# Editing a minibinder against a Succinivibrio DUF2513 domain-containing protein

Target, the DUF2513 domain-containing protein: MKRDWKIIQEILCAIEDNKVKMHWEQIPESEQKNVLLHYELLKESELITNYELVSDMDDDGKCTYHPNFLPQSPNVPGIRMTMKGYDLLEVLRDQTLWNRILSKAKSLGVKLTYEFIVQAIPVIYKTMM

Starting minibinder: SIRALIAKFRAYLRENQSRLRRYQELARMEGGPIREEIEEEIEVIKRKIRRAQRKIRELEAQL

Predicted structure:
Amino acid sequence: MKRDWKIIQEILCAIEDNKVKMHWEQIPESEQKNVLLHYELLKESELITNYELVSDMDDDGKCTYHPNFLPQSPNVPGIRMTMKGYDLLEVLRDQTLWNRILSKAKSLGVKLTYEFIVQAIPVIYKTMM
Amino acid sequence: SIRALIAKFRAYLRENQSRLRRYQELARMEGGPIREEIEEEIEVIKRKIRRAQRKIRELEAQL
């Protein structure tokens, strides 16, 4: 699976806008597995929480998967962003900051990873003036 | 094999039985439209459980 920061931004936007179900329903079948893998990546990175990956099994025992999105309330903590998730979304939406992060990764010859983004933010803020 | 397939459906059954218990607890904590959405998922889970139980019985009859 290749990390796609546009997919990540779309997922985080959908969560922020409480439109996860609608966004999922618009995902073409050919892209569903890749989008689910991005949900798993975001959960593993503690950027989102409280979703579950649900399996459907056919008569031959073959599994397909989809996310199960519970509604949000104080008692039912549906899928939501953590503070880290909100911070990342802010970066992804800030075209100037995002472009500087991309440029820094390119100049250093490193892969653009979540950890690079997190480590780069305070450095870039110190030099943005 | 039939035994391997039975094992897959038994794992699927256990997964959905666990989900059912969890969703029933969540539903008791909510009301209005939120409870209604949770209860709709509960009915989906119940259908999966019944289907898995039926499939396991059918496969066991073939042993």
């Amino acid at each position: 699976m290749k990390r796609d920061w546009k997919i990540i931004q779309e997922i985080l936007c959908a969560i922020e806008d409480n439109k996860v179900k609608m966004h999922w329903e618009q995902i073409p079948e050919s892209e569903q597995k890749n989008v689910l893998l991005h949900y798993e990546l975001l959960k593993e990175s503690e950027l989102i929480t409280n979703y579950e990956l649900v399996s459907d099994m056919d008569d031959d025992g073959k599994c397909t998967y989809h996310p199960n999105f519970l509604p949000q309330s104080p008692n039912v903590p549906g899928i939501r962003m953590t503070m880290k998730g909100y911070d990342l979304l802010e970066v992804l939406r800030d075209q100037t900051l995002w472009n500087r992060i991309l440029s820094k990764a390119k100049s250093l010859g490193v892969k653009l990873t979540y950890e690079f983004i997190v480590q780069a933010i305070p450095v870039i803020y110190k030099t943005m003036m | 094999s039939i035994r391997a397939l039975i094992a897959k459906f038994r794992a699927y059954l256990r997964e959905n039985q666990s989900r059912l218990r969890r969703y029933q607890e969540l539903a008791r904590m909510e009301g209005g439209p939120i409870r209604e959405e949770i209860e709709e998922e509960i009915e989906v889970i119940k259908r999966k459980i019944r289907r898995a139980q039926r499939k396991i019985r059918e496969l066991e009859a073939q042993l």

All structures and binding effects here were computed, not measured, and may be mistaken.

## 1. Lys48Ala/Arg51Leu

The starting design served as the parent sequence. In its second helix, Lys48 formed a salt bridge with target Asp56, while Arg51 paired with target Asp59 and hydrogen-bonded to the Met57 backbone. All told, the Lys48Ala/Arg51Leu variant was predicted to bind much more weakly and was dropped. No reliable pose emerged. Nonpolar side chains probably left this acidic stretch without partners, though the edits' separate effects were unknown.

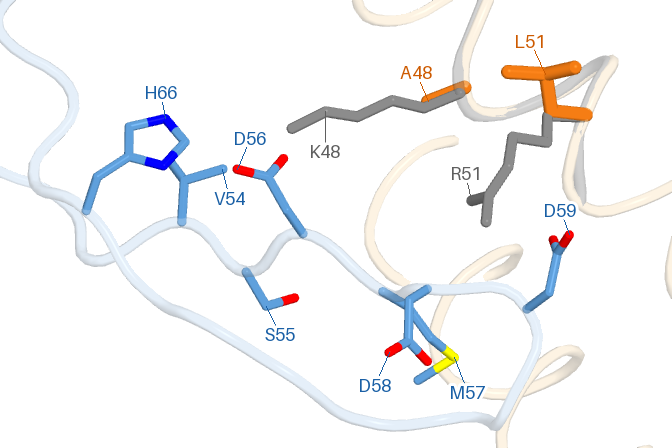
Lys48Ala/Arg51Leu on the parent's pose near target Asp56, Met57 and Asp59, with old side chains gray, new ones orange and target residues blue. Here and below, any dashes link polar atoms that lie close in one sampled model; some don't hold up in repeat predictions, and the text doesn't count them.

## 2. Phe9Ser

Phe9, in the binder's first helix, lay against target Met57 and Asp59. Phe9Ser was computed to be highly unfavorable for binding and was discarded. The complex could not be modelled with confidence. Serine was probably too small and polar to cover the methionine as the ring had.

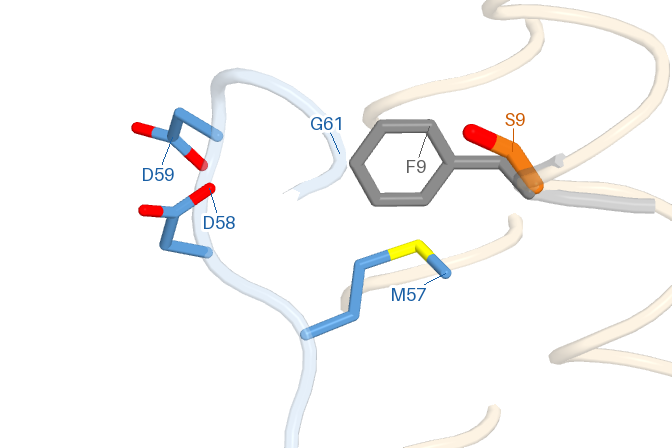
Phe9Ser on the parent's pose, beside target Met57 and Asp59.

## 3. Glu15Lys/Arg22Ser

Along the first helix, Glu15 hydrogen-bonded to target Ser55, and Arg22 formed a salt bridge with target Glu52. Once Glu15Lys/Arg22Ser was introduced, the predicted interaction weakened, so the parent sequence stayed. The mutant's placement was uncertain. Reversing one charge and removing another may have disrupted the polar contacts along this target strand, with either edit possibly responsible.

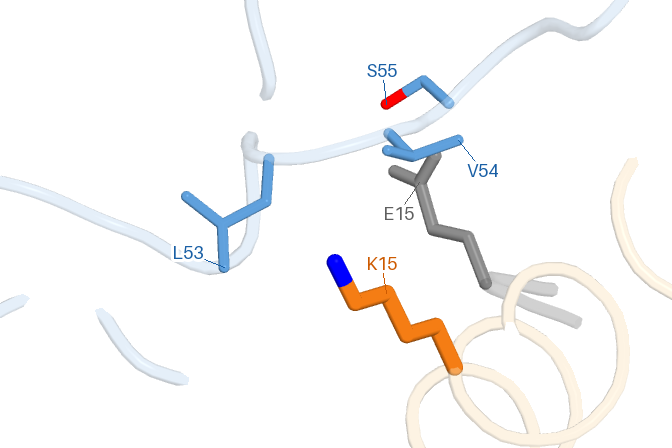
Glu15Lys near target Val54 and Ser55.

## 4. Arg51Tyr

This edit changed only Arg51, the partner of target Asp59 and the Met57 backbone. The Arg51Tyr variant was expected to bind far more weakly and was set aside. It yielded no dependable pose. Tyrosine can donate a hydrogen bond, but its long, rigid side chain may have been unable to aim the hydroxyl at that backbone.

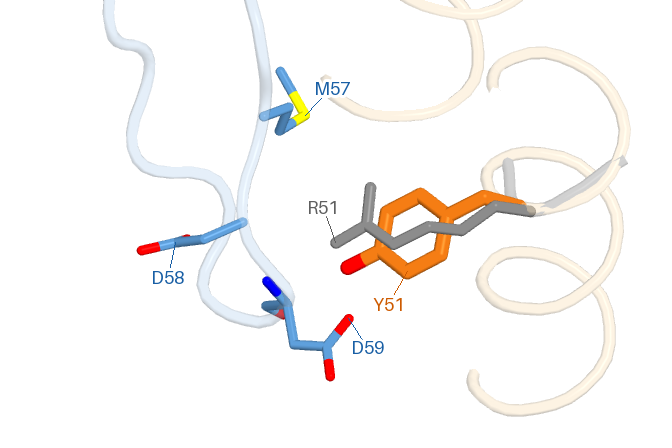
Arg51Tyr on the parent's pose, beside target Met57, Asp58 and Asp59.

## 5. Leu26Tyr/Ile34Asn

Near the turn between the binder's helices, Leu26 touched target Val76 and Ile34 touched target Pro71. Leu26Tyr/Ile34Asn was predicted to be favorable for binding, and this mutant became the parent sequence.

Tyr26 spread across target Leu70, Val76 and Pro77, while Asn34 made no lasting contact. Binder Glu30 and Gly31 gained backbone hydrogen bonds with target Asn75, although the bonds from Tyr23 to target Asn68 and from Glu30 to target Ser73 disappeared. Broader coverage of the hydrophobic loop residues was a plausible explanation, but neither edit was tested alone.

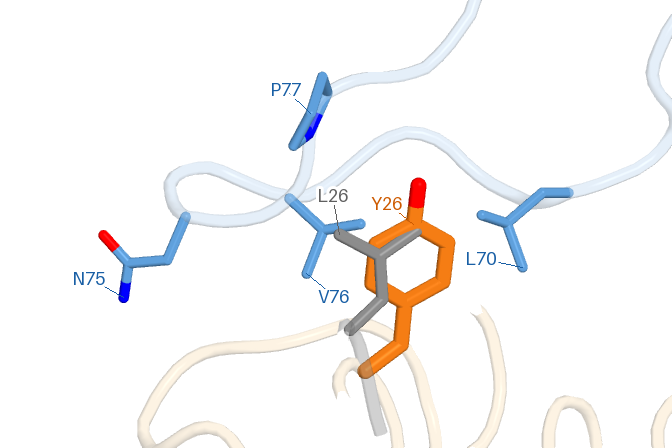
Leu26Tyr among target Leu70, Val76 and Pro77.

## 6. Tyr12Lys/Arg51Leu

Binder Tyr12 rested on target Asp56 and Met57, and Arg51 engaged the same segment from the other helix. With Tyr12Lys/Arg51Leu introduced, the modelled interaction weakened sharply, and neither edit was kept. No trustworthy pose was found. Losing a ring and a hydrogen-bond donor together probably loosened the hold on Met57 from both sides.

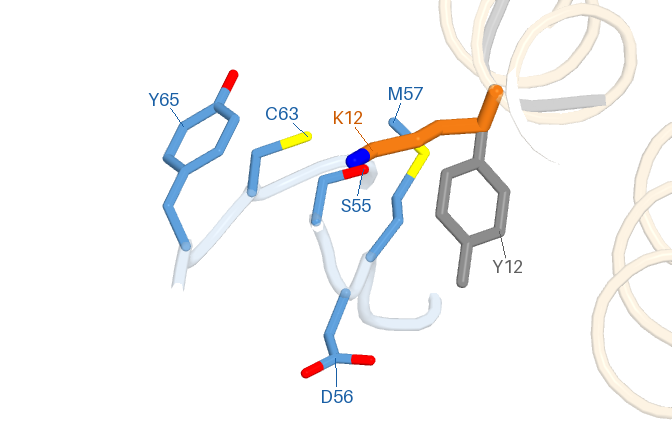
Tyr12Lys on the parent's pose, near target Asp56 and Met57.

## 7. Arg19Asp/Glu30Tyr

Arg19, in the first helix, paired with target Glu52 and lay against Val54; Glu30, in the connecting loop, made a backbone hydrogen bond with target Asn75. Overall, the Arg19Asp/Glu30Tyr variant bound more weakly in the prediction and was not retained.

Asp19 lost steady contact with the target. Tyr30 hydrogen-bonded to the target's Pro71 backbone and touched Ser73 and Val76. Binder Tyr23 regained its bond to Asn68, while Gly31 lost its bond to Asn75. A short acid facing Glu52 may have cost more than the new loop contacts returned.

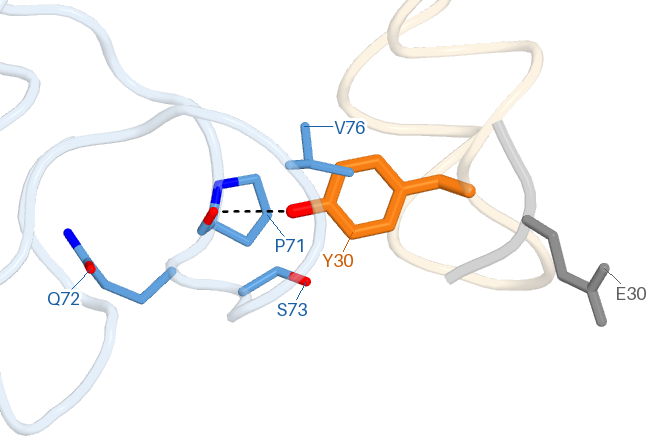
Glu30Tyr near target Pro71, Ser73 and Val76, with the parent laid onto the mutant's pose.

## 8. Gln62Met

Gln62, at the end of the binder's second helix, had no steady contact with the target. Gln62Met was computed to be unfavorable for binding and was left behind. Met62 also stayed clear of the target, and the distant bond between binder Gly31 and target Asn75 vanished. The contacts offered no clear explanation.

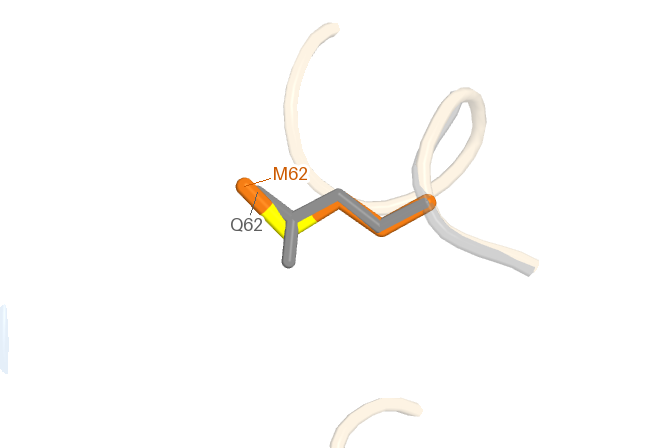
Gln62Met, with the parent laid onto the mutant's pose and no target residue close enough to draw.

## 9. Arg51Tyr

Arg51Tyr was tried again, now alongside Tyr26 and Asn34, with Arg51 still bonded to target Met57 and Asp59. Once it was introduced, the predicted interaction weakened greatly, and the parent sequence was unchanged. The pose was again unreliable, suggesting that the edits near the turn could not offset a local misfit.

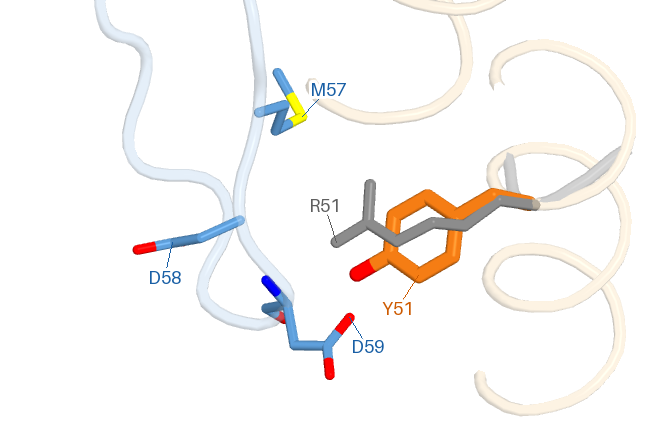
Arg51Tyr on this parent's pose, next to target Met57 and Asp59.

## 10. Phe9Arg/Tyr12Glu

Binder Phe9 covered target Met57, Asp59 and Gly61, and Tyr12 covered Asp56 and Met57. All told, the Phe9Arg/Tyr12Glu variant was predicted to bind far more weakly and was rejected.

Both new side chains still touched Met57, and Arg9 hydrogen-bonded to the backbone of target Asp58 and Asp59. Binder Tyr23 recovered its bond to Asn68, while Glu30 lost its bond to Asn75. Flexible, charged chains probably enclosed the methionine less well than rings, and Glu12 brought negative charge near Asp56.

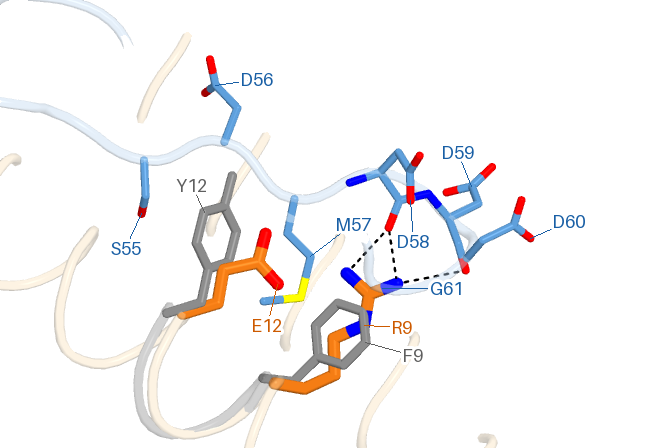
Phe9Arg/Tyr12Glu along the target segment from Ser55 to Gly61.

## 11. Glu25Ala/Arg51His

Glu25, in the first helix, made no steady target contact, whereas Arg51 held target Asp59 and the Met57 backbone. Glu25Ala/Arg51His was favorable for predicted binding, and both edits entered the parent sequence.

His51 kept the hydrogen bond to Met57 and lay against Asp59 without a salt bridge. Ala25 remained off the interface, and binder Gly31 lost its bond to target Asn75. The salt bridge thus seemed dispensable when a suitably shaped donor reached the backbone. Alanine may also have steadied the helix or eased repulsion from the acidic target, so the gain could not be assigned to either edit.

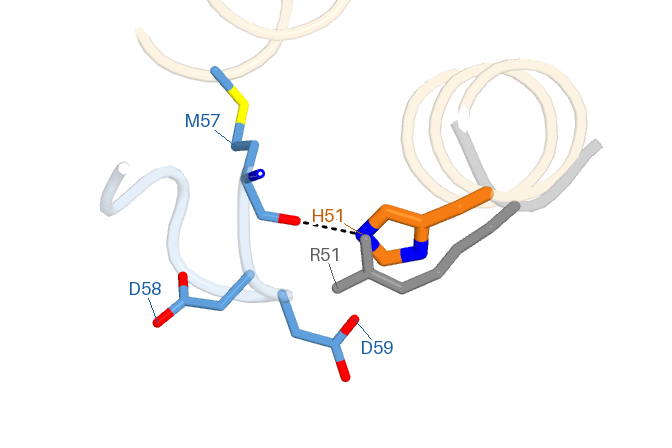
Arg51His beside target Met57, Asp58 and Asp59.

## 12. Lys8Glu

Lys8, early in the binder's first helix, hydrogen-bonded to the backbone of target Gly61. After Lys8Glu was introduced, the computed interaction weakened, and lysine was kept. Glu8 only grazed target Met57, although binder Glu15 bonded to target Ser55. Glutamate cannot donate to a backbone carbonyl, and the target's nearby Asp58, Asp59 and Asp60 probably repelled it.

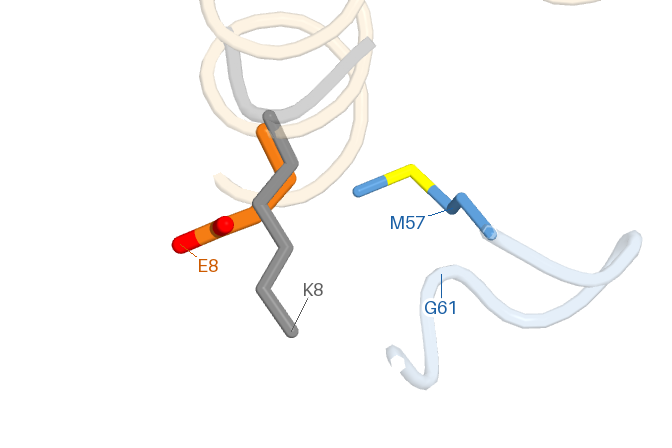
Lys8Glu near target Met57 and Gly61.

## 13. Phe9Glu/Tyr26Phe

Binder Phe9 sat against target Met57, Asp59 and Gly61, while Tyr26 covered Leu70, Val76 and Pro77 at the interface's other end. The Phe9Glu/Tyr26Phe variant was expected to bind much more weakly and went no further. No convincing pose emerged. An acid replacing a ring beside Asp59 was the likelier cause, since position 26 lost only a hydroxyl, but the edits were not separated.

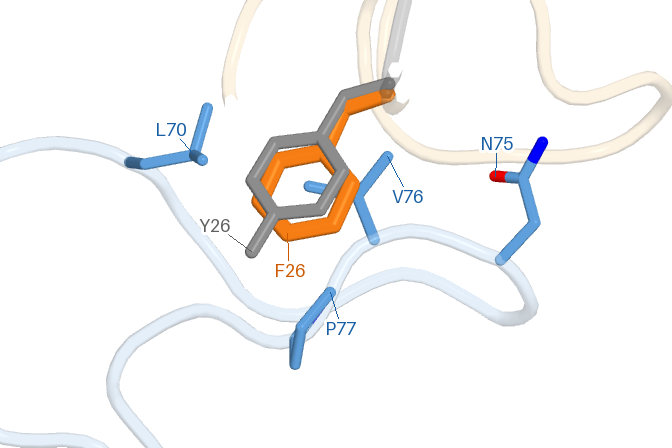
Tyr26Phe on the parent's pose, near target Leu70, Val76 and Pro77.

## 14. Tyr12Ser

In this parent sequence, Tyr12 lay on target Asp56 and Met57 and hydrogen-bonded to the Met57 backbone. Tyr12Ser was predicted to be strongly unfavorable for binding and was not adopted.

Ser12 touched only Met57, without the hydrogen bond. Binder His51 and Lys8 also lost their bonds to the target backbone. Lys8 moved against Met57, and binder Glu15 and Tyr23 bonded to target Ser55 and Asn68. The tyrosine's bulk apparently helped seat this segment for its neighbors too.

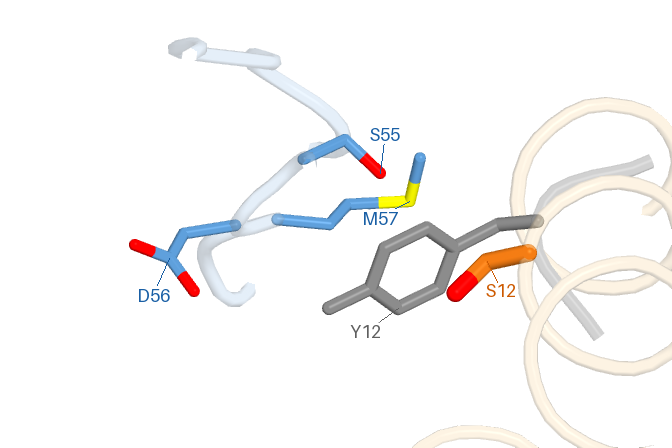
Tyr12Ser beside target Ser55, Asp56 and Met57.

## 15. Tyr12Arg

Arginine next replaced the same Tyr12 over target Asp56 and Met57. Once Tyr12Arg was introduced, the modelled interaction weakened severely, so tyrosine remained. The binder could not be placed reliably. Length and a charge complementary to Asp56 were apparently no substitute for the ring, consistent with the lysine, glutamate and serine mutants.

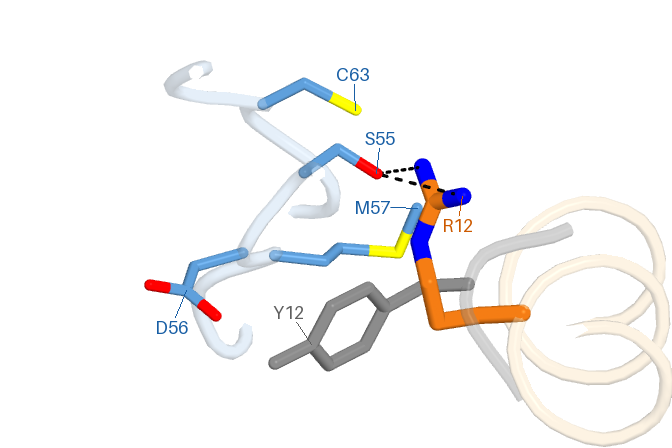
Tyr12Arg on the parent's pose, near target Asp56 and Met57.

## 16. Glu39Leu

Glu39, in the binder's second helix, had no lasting target contact. All told, the Glu39Leu variant was predicted to bind more strongly and became the parent sequence.

Leu39 did not engage the target either. Binder Glu30 regained its hydrogen bond to target Ser73 and Lys48 settled against Asp56, while Glu37 left Pro71. Leucine may have stabilized the helix or reduced charge repulsion, but direct contacts did not explain the gain.

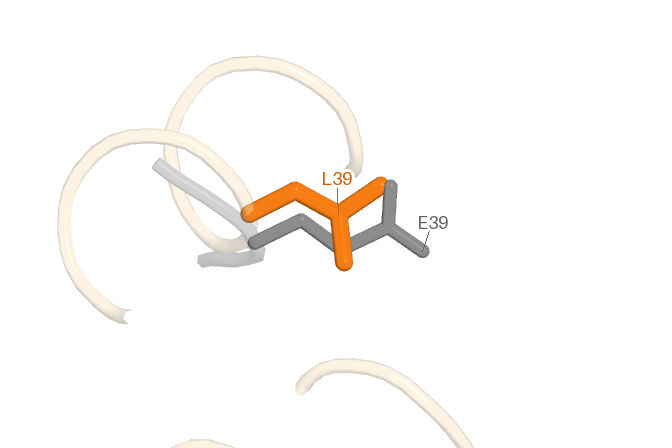
Glu39Leu, with no target residue near enough to be drawn.

## What the predictions favor

The best design carried Glu25Ala/Leu26Tyr/Ile34Asn/Glu39Leu/Arg51His. Its predicted binding was far better than the starting design's, and its interface was modelled with confidence.

Final minibinder: SIRALIAKFRAYLRENQSRLRRYQAYARMEGGPNREEILEEIEVIKRKIRHAQRKIRELEAQL

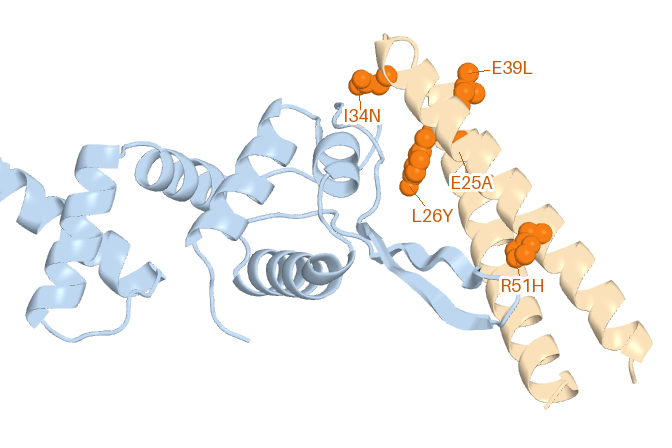
The final complex, with the target pale blue, the binder pale orange and side chains that differ from the start as orange spheres.

The predictions favored, above all, aromatic rings at binder positions 9 and 12 around target Met57, with tyrosine at 12 also hydrogen-bonding to Asp56 and the Met57 backbone. Around those rings, the models placed donors against the target backbone: Lys8 at Gly61, Lys48 at Ser55 and His51 at Met57. Histidine or arginine suited position 51. Farther along, binder Arg19 lay on target Val54, and Arg22 paired with Glu52.

At the other end, the favored designs covered target Leu70, Pro71, Val76 and Pro77 with ring and hydrophobic side chains, chiefly Tyr23, Tyr26 and Ile38. Polar Glu30 and Asn34 ended up bonded to target Ser73 and the Gln72 backbone.

The predictions disfavored small or charged replacements at 9 and 12, tyrosine at 51 and an acid at 8. Leucine at 51, alanine at 48, lysine at 15, aspartate at 19, serine at 22, phenylalanine at 26 and tyrosine at 30 fared poorly only in paired edits, so the evidence against each was weaker. Away from the interface, leucine was favored at 39 and methionine disfavored at 62, for reasons the contacts did not reveal.